Engineer: The starting design is an antibody Fv against an HMA domain-containing protein from Eubacteriales. How does it sit?

Target: MSQIILKVEGMTCNHCKMRVEKALQGVSGVESVKVDLAAKEAVITGDVERDNLVKAIQNAGYSIVE

Starting design: VH: QVQLVQSGAEVKKPGASVKVSCKASGYTSEVYFMNWMRQAPGQGLEWMGEIMLYNGLSTYADKFQGRVTFTLDTSISTAYMELSRLRSDDTAVYYCARMEVPSGYIAYWGQGTLVTVSS VL: DVVMTQSPLSLPVTLGQPASISCRSSQSLVDDNGKALLHWYLQKPGQSPQLLIYLVSKRASGVPDRFSGSGSGTDFTLKISRVEAEDVGVYYCMQSHLYPFTFGQGTKLEIK

In silico complex, binder last:
């Protein structure tokens, strides 16, 4: 079981955290999602490809910091 | 130009369900969420929730949790709101609306759908 | 839930005079970038609401410059410098910082 940490831009408001969580929870193979609004980070566990997580965040209107 | 065209007015009895459609036209490559609001006659506006267009997952206001369902038919650019176990105090105009991300202001509203619940 | 309180709820105004509507939130609406997520809508008689001001002070496309918004944190104001007949309707403030998104009760502007 792998853990992926993503830095998310545009996640500046409380409702933004929940939208990012919903986007990531919708990716096949995701087991858990935890979003830290203060750190601007999402922590994902499961059997997932990073590219699919990035795509989900972008399709919710947010960006990834490399 | 973006337009949101809703289905027509409905009259329902208490205990029934209603399903309102909202068809987006004009375009839309930057639409991420569809939001639903309602307004009882002579009353203010109430947010019911939103659906993420990419994956169909929804957030519902607690008041409506368990009675409302949002769905999508992406092949025809249409969102749906279904409200079950209707009561007379569910009589309202129901609106779909496009909300901007991340700022969360509503730029476009549908024309509204009156749902009347009477015995 | 964030409670949005508007004042006054009824606002009779003489044509050509200024009008001011207050909106207060029960919690700060400021996001991490220092922007308050507070918006204003006008619902003219028989119509859907329409966006008037977003992010406190930014006018939506086509909105005349006699409309202005200001405020910070929890206290916000919509001003109309000179009221015209077409300004009649119900004005709502809305916050989009926290779920559920919430509206003020509305301020009905009427010409005296």
């Amino acid at each position: 079981m792998s853990q992926i940490i993503l830095k998310v831009e545009g996640m500046t408001c409380n409702h933004c955290k929940m939208r990012v969580e919903k986007a990531l929870q919708g990716v096949s193979g995701v087991e858990s999602v935890k979003v830290d609004l203060a750190a601007k980070e999402a922590v994902i566990t499961g059997d997932v490809e990073r590219d699919n997580l990035v795509k989900a965040i972008q399709n919710a209107g947010y960006s990834i910091v490399e | 130009q973006v337009q949101l065209v809703q289905s027509g007015a409905e009259v329902k009895k208490p205990g029934a369900s209603v399903k309102v459609s909202c068809k987006a036209s004009g375009y839309t490559s930057e639409v991420y969420f569809m939001n639903w609001m309602r307004q009882a006659p002579g009353q203010g506006l109430e947010w019911m929730g939103e659906i993420m267009l990419y994956n169909g997952l929804s957030t519902y206001a607690d008041k409506f949790q368990g009675r409302v369902t949002f769905t999508l038919d992406t092949s025809i650019s249409t969102a749906y709101m279904e409200l079950s176990r209707l009561r007379s105090d569910d009589t309202a105009v129901y609106y779909c609306a496009r909300m901007e991300v991340p700022s969360g202001y509503i730029a476009y509203w549908g024309q509204g759908t009156l749902v009347t619940v009477s015995s | 839930d964030v409670v949005m309180t508007q004042s006054p709820l009824s606002l009779p105004v003489t044509l050509g005079q200024p009008a001011s509507i207050s909106c207060r939130s029960s919690q700060s609406l400021v996001d991490d970038n220092g922007k308050a997520l507070l918006h204003w809508y006008l619902q003219k008689p028989g119509q859907s609401p329409q966006l008037l001001i977003y992010l406190v002070s930014k006018r939506a496309s086509g909105v005349p410059d006699r409309f202005s918004g200001s405020g910070s944190g929890t206290d916000f104001t919509l001003k109309i410098s000179r009221v015209e007949a077409e300004d009649v309707g119900v004005y709502y403030c809305m916050q989009s910082h926290l779920y559920p998104f919430t509206f003020g009760q509305g301020t009905k502007l009427e010409i005296k």

Analyst: All structures and binding effects here come from computation rather than measurement. H: and L: mark the binder's heavy and light chains, target residues have no prefix, and numbering is sequential along each chain.

The light chain covers the target from Thr12 to His15, with backbone hydrogen bonds from L:Asp32 and L:His97, while L:Tyr99 reaches His15, Met18 and Arg19. H:Glu50 forms a salt bridge with Arg19, and H:Phe33 lies against that arginine. H:Tyr32, H:Met52 and H:Tyr54 gather around the helix end at Asn59 and Ala60.

Engineer: Classify the effect on binding of serine in place of H:Tyr54 and histidine in place of L:Tyr99.

Analyst: Decreased, by prediction. In CDR-H2, serine only grazes Asn59, losing the tyrosine's hydrogen bond. In CDR-L3, histidine keeps His15 but loses Met18 and Arg19. Either loss could be responsible.

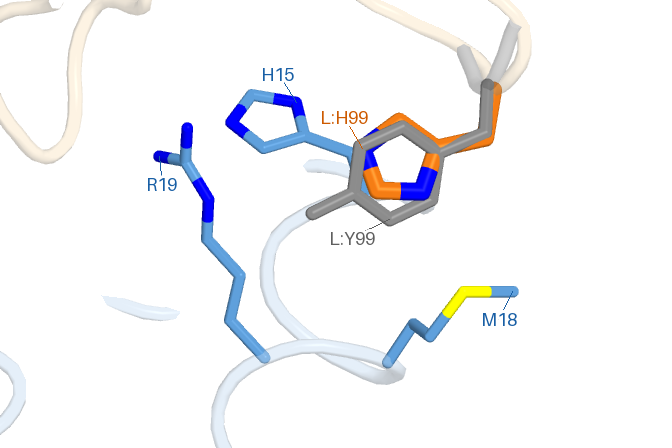
Histidine (orange) in place of L:Tyr99 (gray), with target His15, Met18 and Arg19 (blue). The close-ups each come from a single predicted structure, whose polar contacts are dashed; the discussion ignores those that don't recur across predictions.

Engineer: Does binding improve with aspartate in place of H:Asn55, isoleucine in place of L:Leu37, arginine in place of L:Ser96 and lysine in place of L:Tyr99?

Analyst: No, predicted binding is far worse, and this mutant has no reliable pose. Two new positive charges near His15 and Arg19 may be unfavorable, but no substitution is isolated.

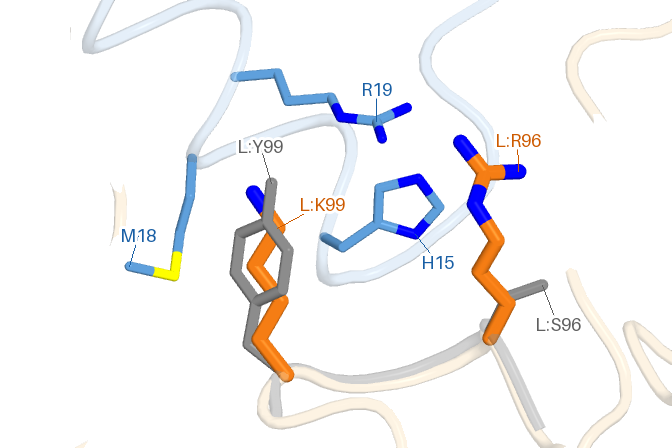
Lysine in place of L:Tyr99 and arginine in place of L:Ser96, overlaid on the earlier pose with target His15, Met18 and Arg19.

Engineer: Does affinity drop with phenylalanine in place of H:Tyr32, leucine in place of H:Phe33, valine in place of L:His97 and tyrosine in place of L:Phe101?

Analyst: Yes, computed affinity seems to fall sharply. The original residues touch the Asn59 patch, Arg19, Cys13 and His15, so much of the interface changes at once. The new pose is too uncertain to interpret.

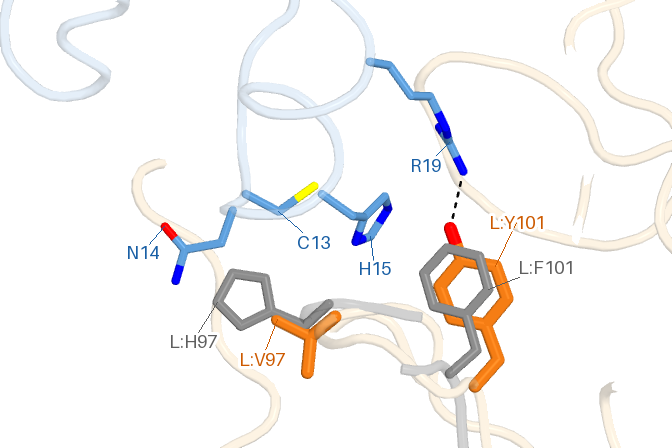
Valine in place of L:His97 and tyrosine in place of L:Phe101, with target Cys13, Asn14 and His15.

Engineer: Is binding worse or better with glutamate in place of H:Met99 and threonine in place of L:Asp32?

Analyst: Better, as modelled. In CDR-H3, methionine hardly reaches Arg19, whereas glutamate gives it a second salt bridge. In CDR-L1, threonine gives up a salt bridge to Lys40 but adds a hydrogen bond to the Thr12 backbone and touches target Leu37. Either could explain the gain, which comes despite H:Val101 losing Gly61 and Tyr62. This mutant becomes the parent sequence, the base for further substitutions.

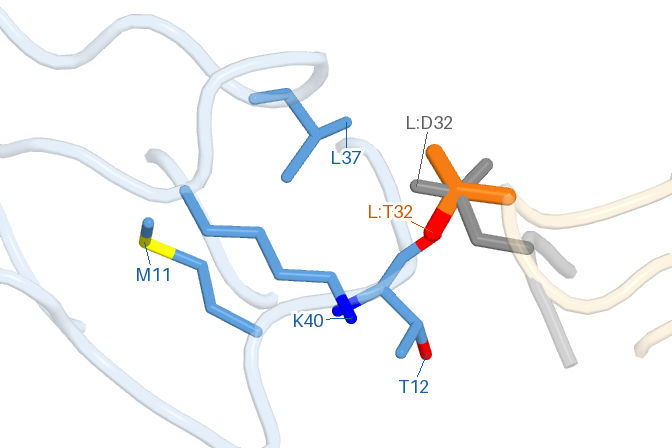
Threonine in place of L:Asp32, with target Thr12, Leu37 and Lys40.

Engineer: Is tyrosine in place of L:Asp31, with glutamine in place of L:Tyr99, predicted to improve on the parent sequence?

Analyst: No, a step backward. Tyrosine touches Thr12 without the aspartate's hydrogen bond, and neighboring L:Thr32 loses its added bond too. Glutamine keeps only His15, letting go of Met18 and Arg19.

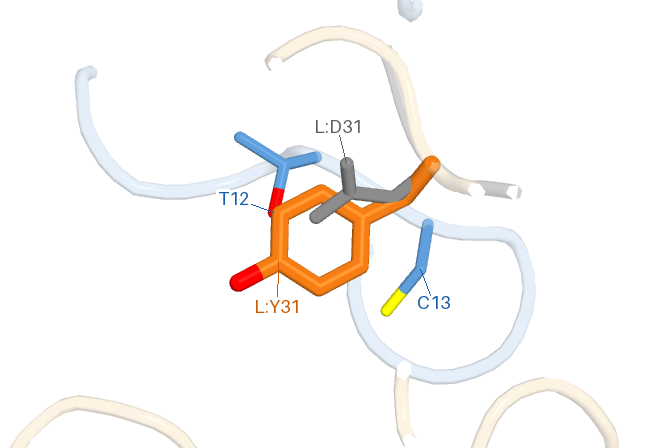
Tyrosine in place of L:Asp31, with target Thr12 and Cys13.

Engineer: How would you describe the impact of glutamine in place of H:Phe33 and serine in place of H:Leu57?

Analyst: Most likely negative for predicted binding. Glutamine stays against Arg19 and adds hydrogen bonds to it and the Ala60 backbone, while serine loses most of the Lys22 contact. New hydrogen bonds may not repay the cost of removing polar groups from water.

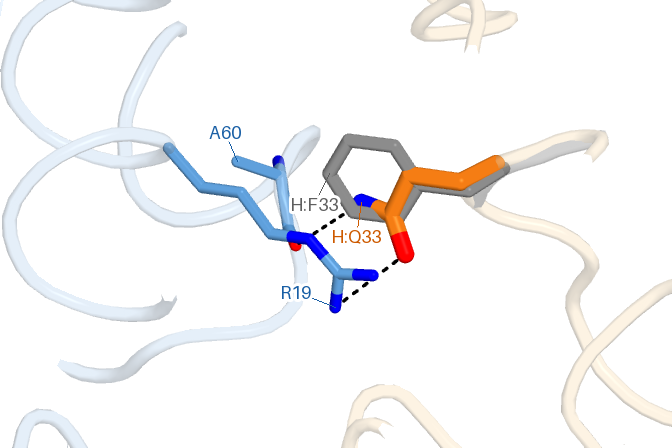
Glutamine in place of H:Phe33, with target Arg19 and Ala60.

Engineer: Classify the effect of alanine in place of H:Leu57, threonine in place of H:Ser58, aspartate in place of L:Leu98 and phenylalanine in place of L:Tyr99.

Analyst: Predicted binding is increased. Aspartate adds a hydrogen bond to Asn14, and phenylalanine keeps His15 and Met18 while trading the Arg19 hydrogen bond for packing. Threonine preserves a backbone bond to Lys22, which alanine scarcely reaches. The credit cannot be divided, and all four enter the parent sequence.

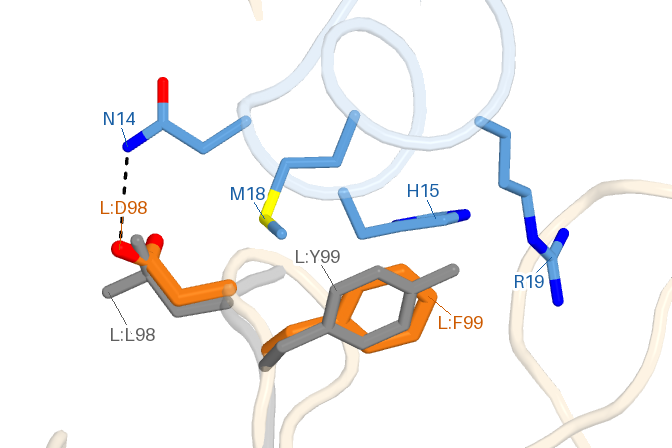
Phenylalanine in place of L:Tyr99 and aspartate in place of L:Leu98, with target Asn14, His15, Met18 and Arg19.

Engineer: Does it bind better with serine in place of H:Thr58 and tyrosine in place of L:Phe99?

Analyst: No, it is predicted to bind worse. These reversions keep the Lys22 bond and restore the Arg19 hydrogen bond, while L:His97 loses its packing against Asn14. At least one replaced residue seems useful in this setting, though the contacts hardly explain why.

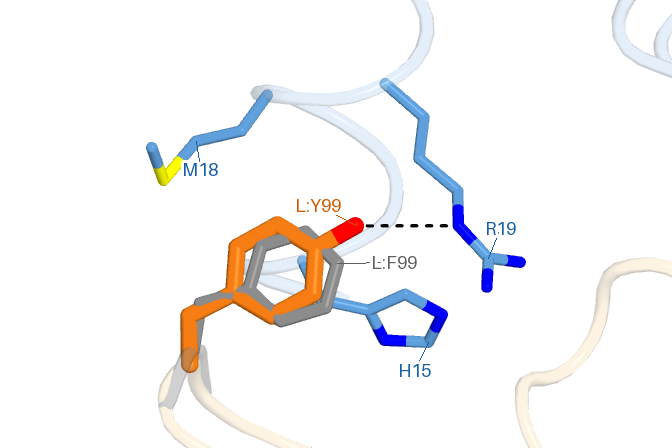
Tyrosine in place of L:Phe99, with target His15, Met18 and Arg19.

Engineer: Do leucine in place of L:His97 and aspartate in place of L:Phe101 reduce affinity?

Analyst: Yes, modelled affinity seems to decrease. Leucine retains the backbone bonds but no longer rests against Asn14. Aspartate swaps ring packing on His15 for a hydrogen bond, and L:Ser96 loses its own bond there. His15 may prefer a nonpolar neighbor at this position.

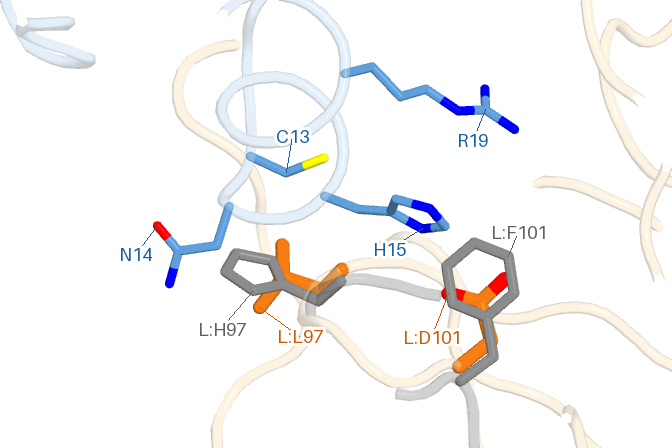
Leucine in place of L:His97 and aspartate in place of L:Phe101, with target Cys13, Asn14 and His15.

Engineer: Is binding worse or better with phenylalanine in place of H:Met52 and glycine in place of H:Tyr54?

Analyst: Worse, by prediction. Phenylalanine gains Asn59 but leaves Lys22, and glycine has no side chain to hold Asn59. CDR-H1 picks up contacts with Asn59 and Ala60, apparently without making up the difference.

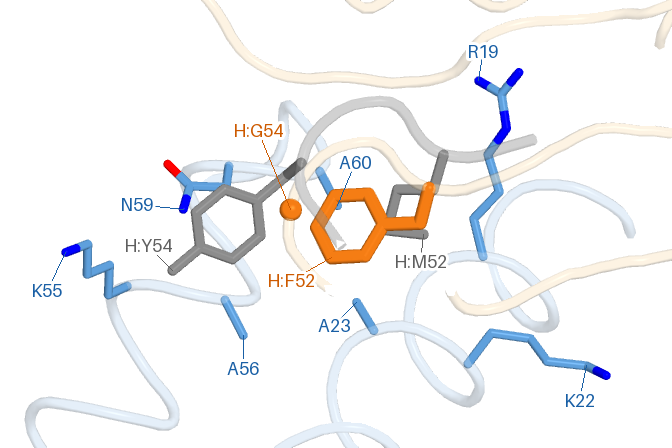
Phenylalanine in place of H:Met52 and glycine in place of H:Tyr54, with target Lys22, Ala23, Asn59 and Ala60.

Engineer: Is tyrosine in place of L:Phe99, with asparagine in place of L:Pro100, predicted to be an improvement?

Analyst: Yes, an improvement, and both join the parent sequence. Neither proline nor asparagine makes a lasting target contact. Tyrosine touches Met18 and makes a backbone hydrogen bond with His15. Meanwhile H:Trp47 and H:Glu50 close against His15, the glutamate adding a hydrogen bond, although L:Ser96 loses His15 and L:Asp98 loses Asn14. Removing proline may let the loop settle differently, but that substitution is not isolated.

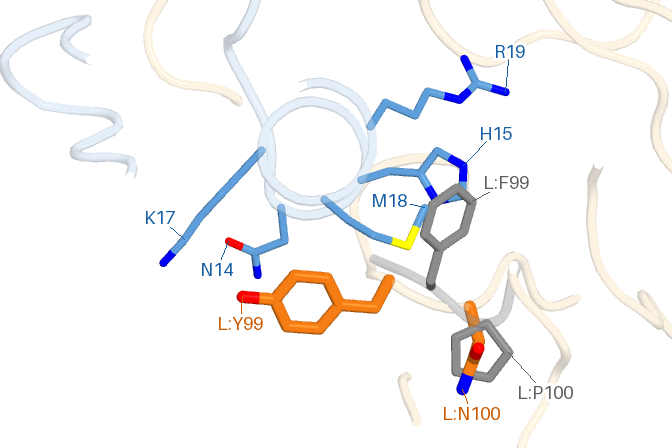
Tyrosine in place of L:Phe99 and asparagine in place of L:Pro100, with target Asn14, His15, Met18 and Arg19.

Engineer: What is the impact of tryptophan in place of H:Glu50, glycine in place of H:Tyr54, and leucine in place of both L:Asp98 and L:Tyr99?

Analyst: Strongly negative for computed binding, most likely. No dependable pose emerges. Tryptophan cannot supply the Arg19 salt bridge, nor glycine the side chain that meets Asn59, and the leucines may contribute too.

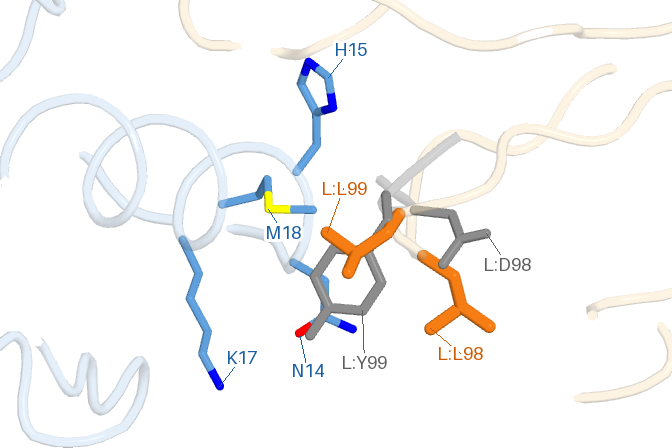
Leucine in place of both L:Tyr99 and L:Asp98, with target Asn14, His15 and Met18.

Engineer: Classify the effect of aspartate in place of both H:Asn55 and L:Asn33.

Analyst: Predicted binding is essentially unchanged, so the parent sequence stays. Both asparagines only brush the target. H:Asp55 makes no stable contact, while L:Asp33 gains a salt bridge to Lys40. Pairing with that lysine seems to be worth little.

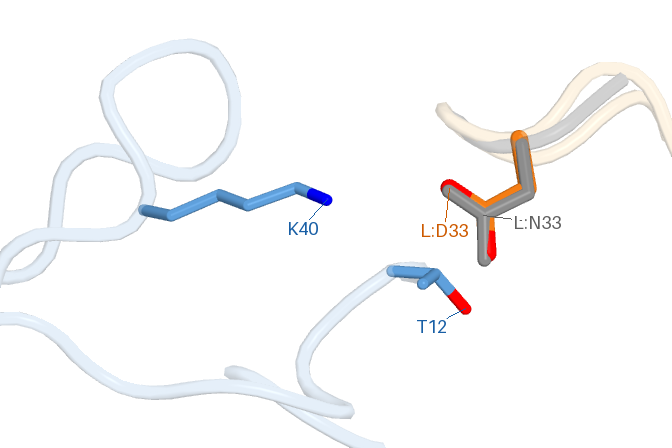
Aspartate in place of L:Asn33, with target Thr12 and Lys40.

Engineer: Does binding go up with asparagine in place of H:Tyr54 and glutamate in place of L:Tyr99?

Analyst: No, it is expected to stay about the same, and neither is kept. Asparagine preserves the hydrogen bond and packing with Asn59. Glutamate keeps Met18 and the His15 backbone bond, and adds Asn14. Here those contacts seem to matter more than the aromatic rings.

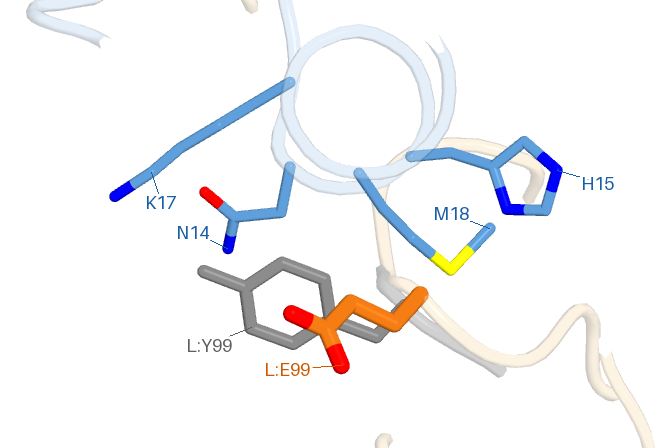
Glutamate in place of L:Tyr99, with target Asn14, His15 and Met18.

Engineer: Is affinity reduced by serine in place of H:Tyr32, aspartate in place of H:Thr59, glutamate in place of L:Asp31 and leucine in place of L:Asn33?

Analyst: Yes, predicted affinity seems to fall a long way. Serine loses all the tyrosine's packing across Asn59, Ala60 and Gly61. Aspartate keeps Met18 and adds Lys22. Glutamate still bonds to Thr12 and leucine rests against it, but L:Thr32 loses one bond there. The missing ring is a plausible cause, though not an isolated one.

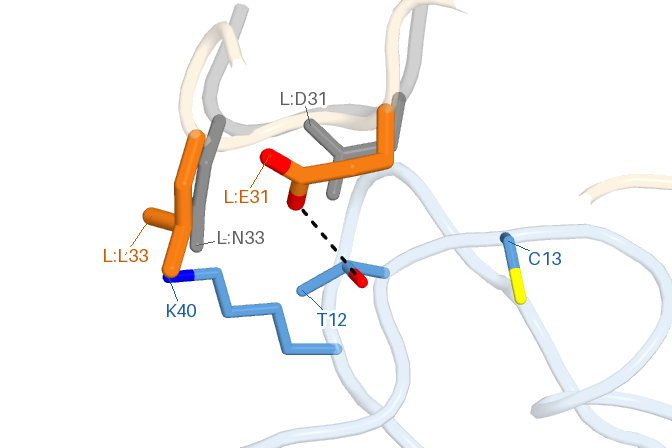
Glutamate in place of L:Asp31 and leucine in place of L:Asn33, with target Thr12, Cys13 and Lys40.

Engineer: Is binding worse or better with glutamate in place of H:Phe33 and tryptophan in place of L:Thr32?

Analyst: Worse, as computed. Despite its complementary charge, glutamate hardly meets Arg19, where the ring makes close contact. Tryptophan reaches target Leu37 and Ala38 but sacrifices threonine's side-chain bond to the Thr12 backbone.

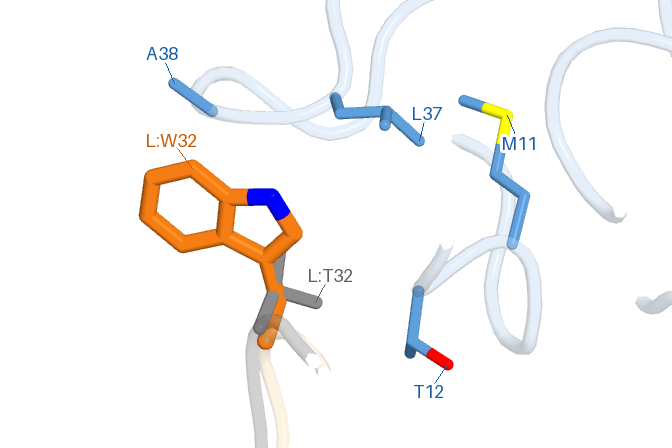
Tryptophan in place of L:Thr32, with target Thr12, Leu37 and Ala38.

Engineer: Is arginine in place of H:Thr59, with tyrosine in place of L:Thr32, predicted to beat the parent sequence?

Analyst: No, a large step backward. Tyrosine also reaches Leu37 and Ala38 at the expense of that Thr12 bond. Arginine keeps Met18 and adds Lys22. Charge repulsion is conceivable, but the mutant with aspartate there fares badly too, so the size of the drop remains unexplained.

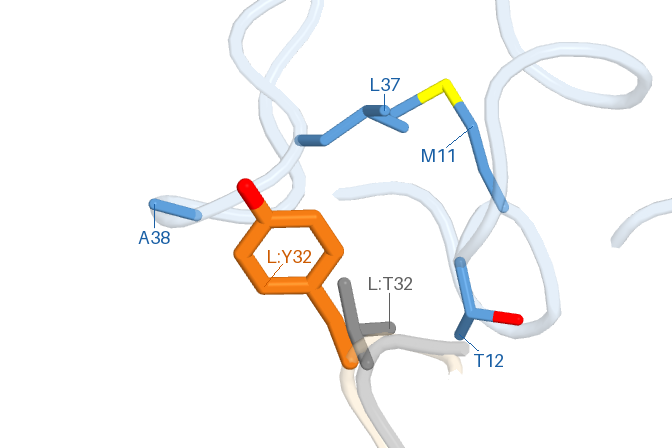
Tyrosine in place of L:Thr32, with target Thr12, Leu37 and Ala38.

Engineer: How would you describe the impact of glutamate in place of H:Ala57 and aspartate in place of L:Phe101?

Analyst: Negative for modelled binding, most likely. Glutamate touches Lys22 without forming a salt bridge. Aspartate again replaces packing on His15 with a hydrogen bond, which points to a role for the phenylalanine, though neither mutant changes it alone.

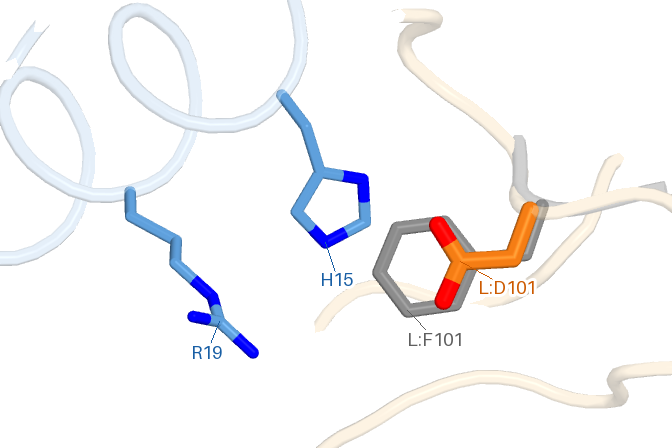
Aspartate in place of L:Phe101, with target His15 and Arg19.

Engineer: Which design ranks best overall?

Analyst: The current parent sequence, predicted to bind far better than the start. It differs by H:Ala57, H:Thr58, H:Glu99, L:Thr32, L:Asp98 and L:Asn100, and its interface is modelled with confidence.

Final design: VH: QVQLVQSGAEVKKPGASVKVSCKASGYTSEVYFMNWMRQAPGQGLEWMGEIMLYNGATTYADKFQGRVTFTLDTSISTAYMELSRLRSDDTAVYYCAREEVPSGYIAYWGQGTLVTVSS VL: DVVMTQSPLSLPVTLGQPASISCRSSQSLVDTNGKALLHWYLQKPGQSPQLLIYLVSKRASGVPDRFSGSGSGTDFTLKISRVEAEDVGVYYCMQSHDYNFTFGQGTKLEIK

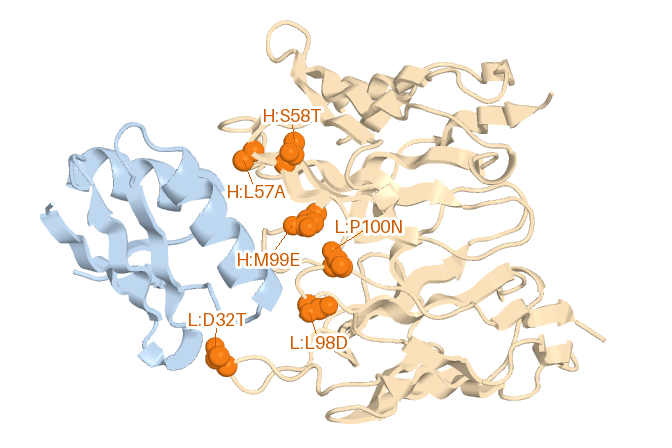
The whole final complex, with the target pale blue, the binder pale orange and side chains that differ from the start as orange spheres.

Engineer: What does this target want from a binder?

Analyst: The substitutions come in groups, so preferences at single positions are inferences. The predictions favor surrounding Arg19 with two acids, H:Glu50 and H:Glu99, and the ring of H:Phe33. They favor aromatic packing on His15 from L:Phe101 and H:Trp47, alongside backbone bonds from a CDR-L3 carrying L:Asn100. Thr12 suits small hydrogen-bonding partners, L:Asp31 and L:Thr32, while L:Leu37 and L:His97 cover Cys13.

Around Asn59 and Ala60, they favor H:Tyr32, H:Met52 and a side chain at H:54 that hydrogen-bonds to Asn59, whether tyrosine or asparagine. At L:99, reaching Met18 appears useful, with the preferred residue depending on its neighbors.

They disfavor bulky rings at L:32, polar replacements for H:Phe33 or L:Phe101, and very small residues at H:32 or H:54. They also give little reason to pursue Lys40, or to trade ring packing on His15 for a hydrogen bond.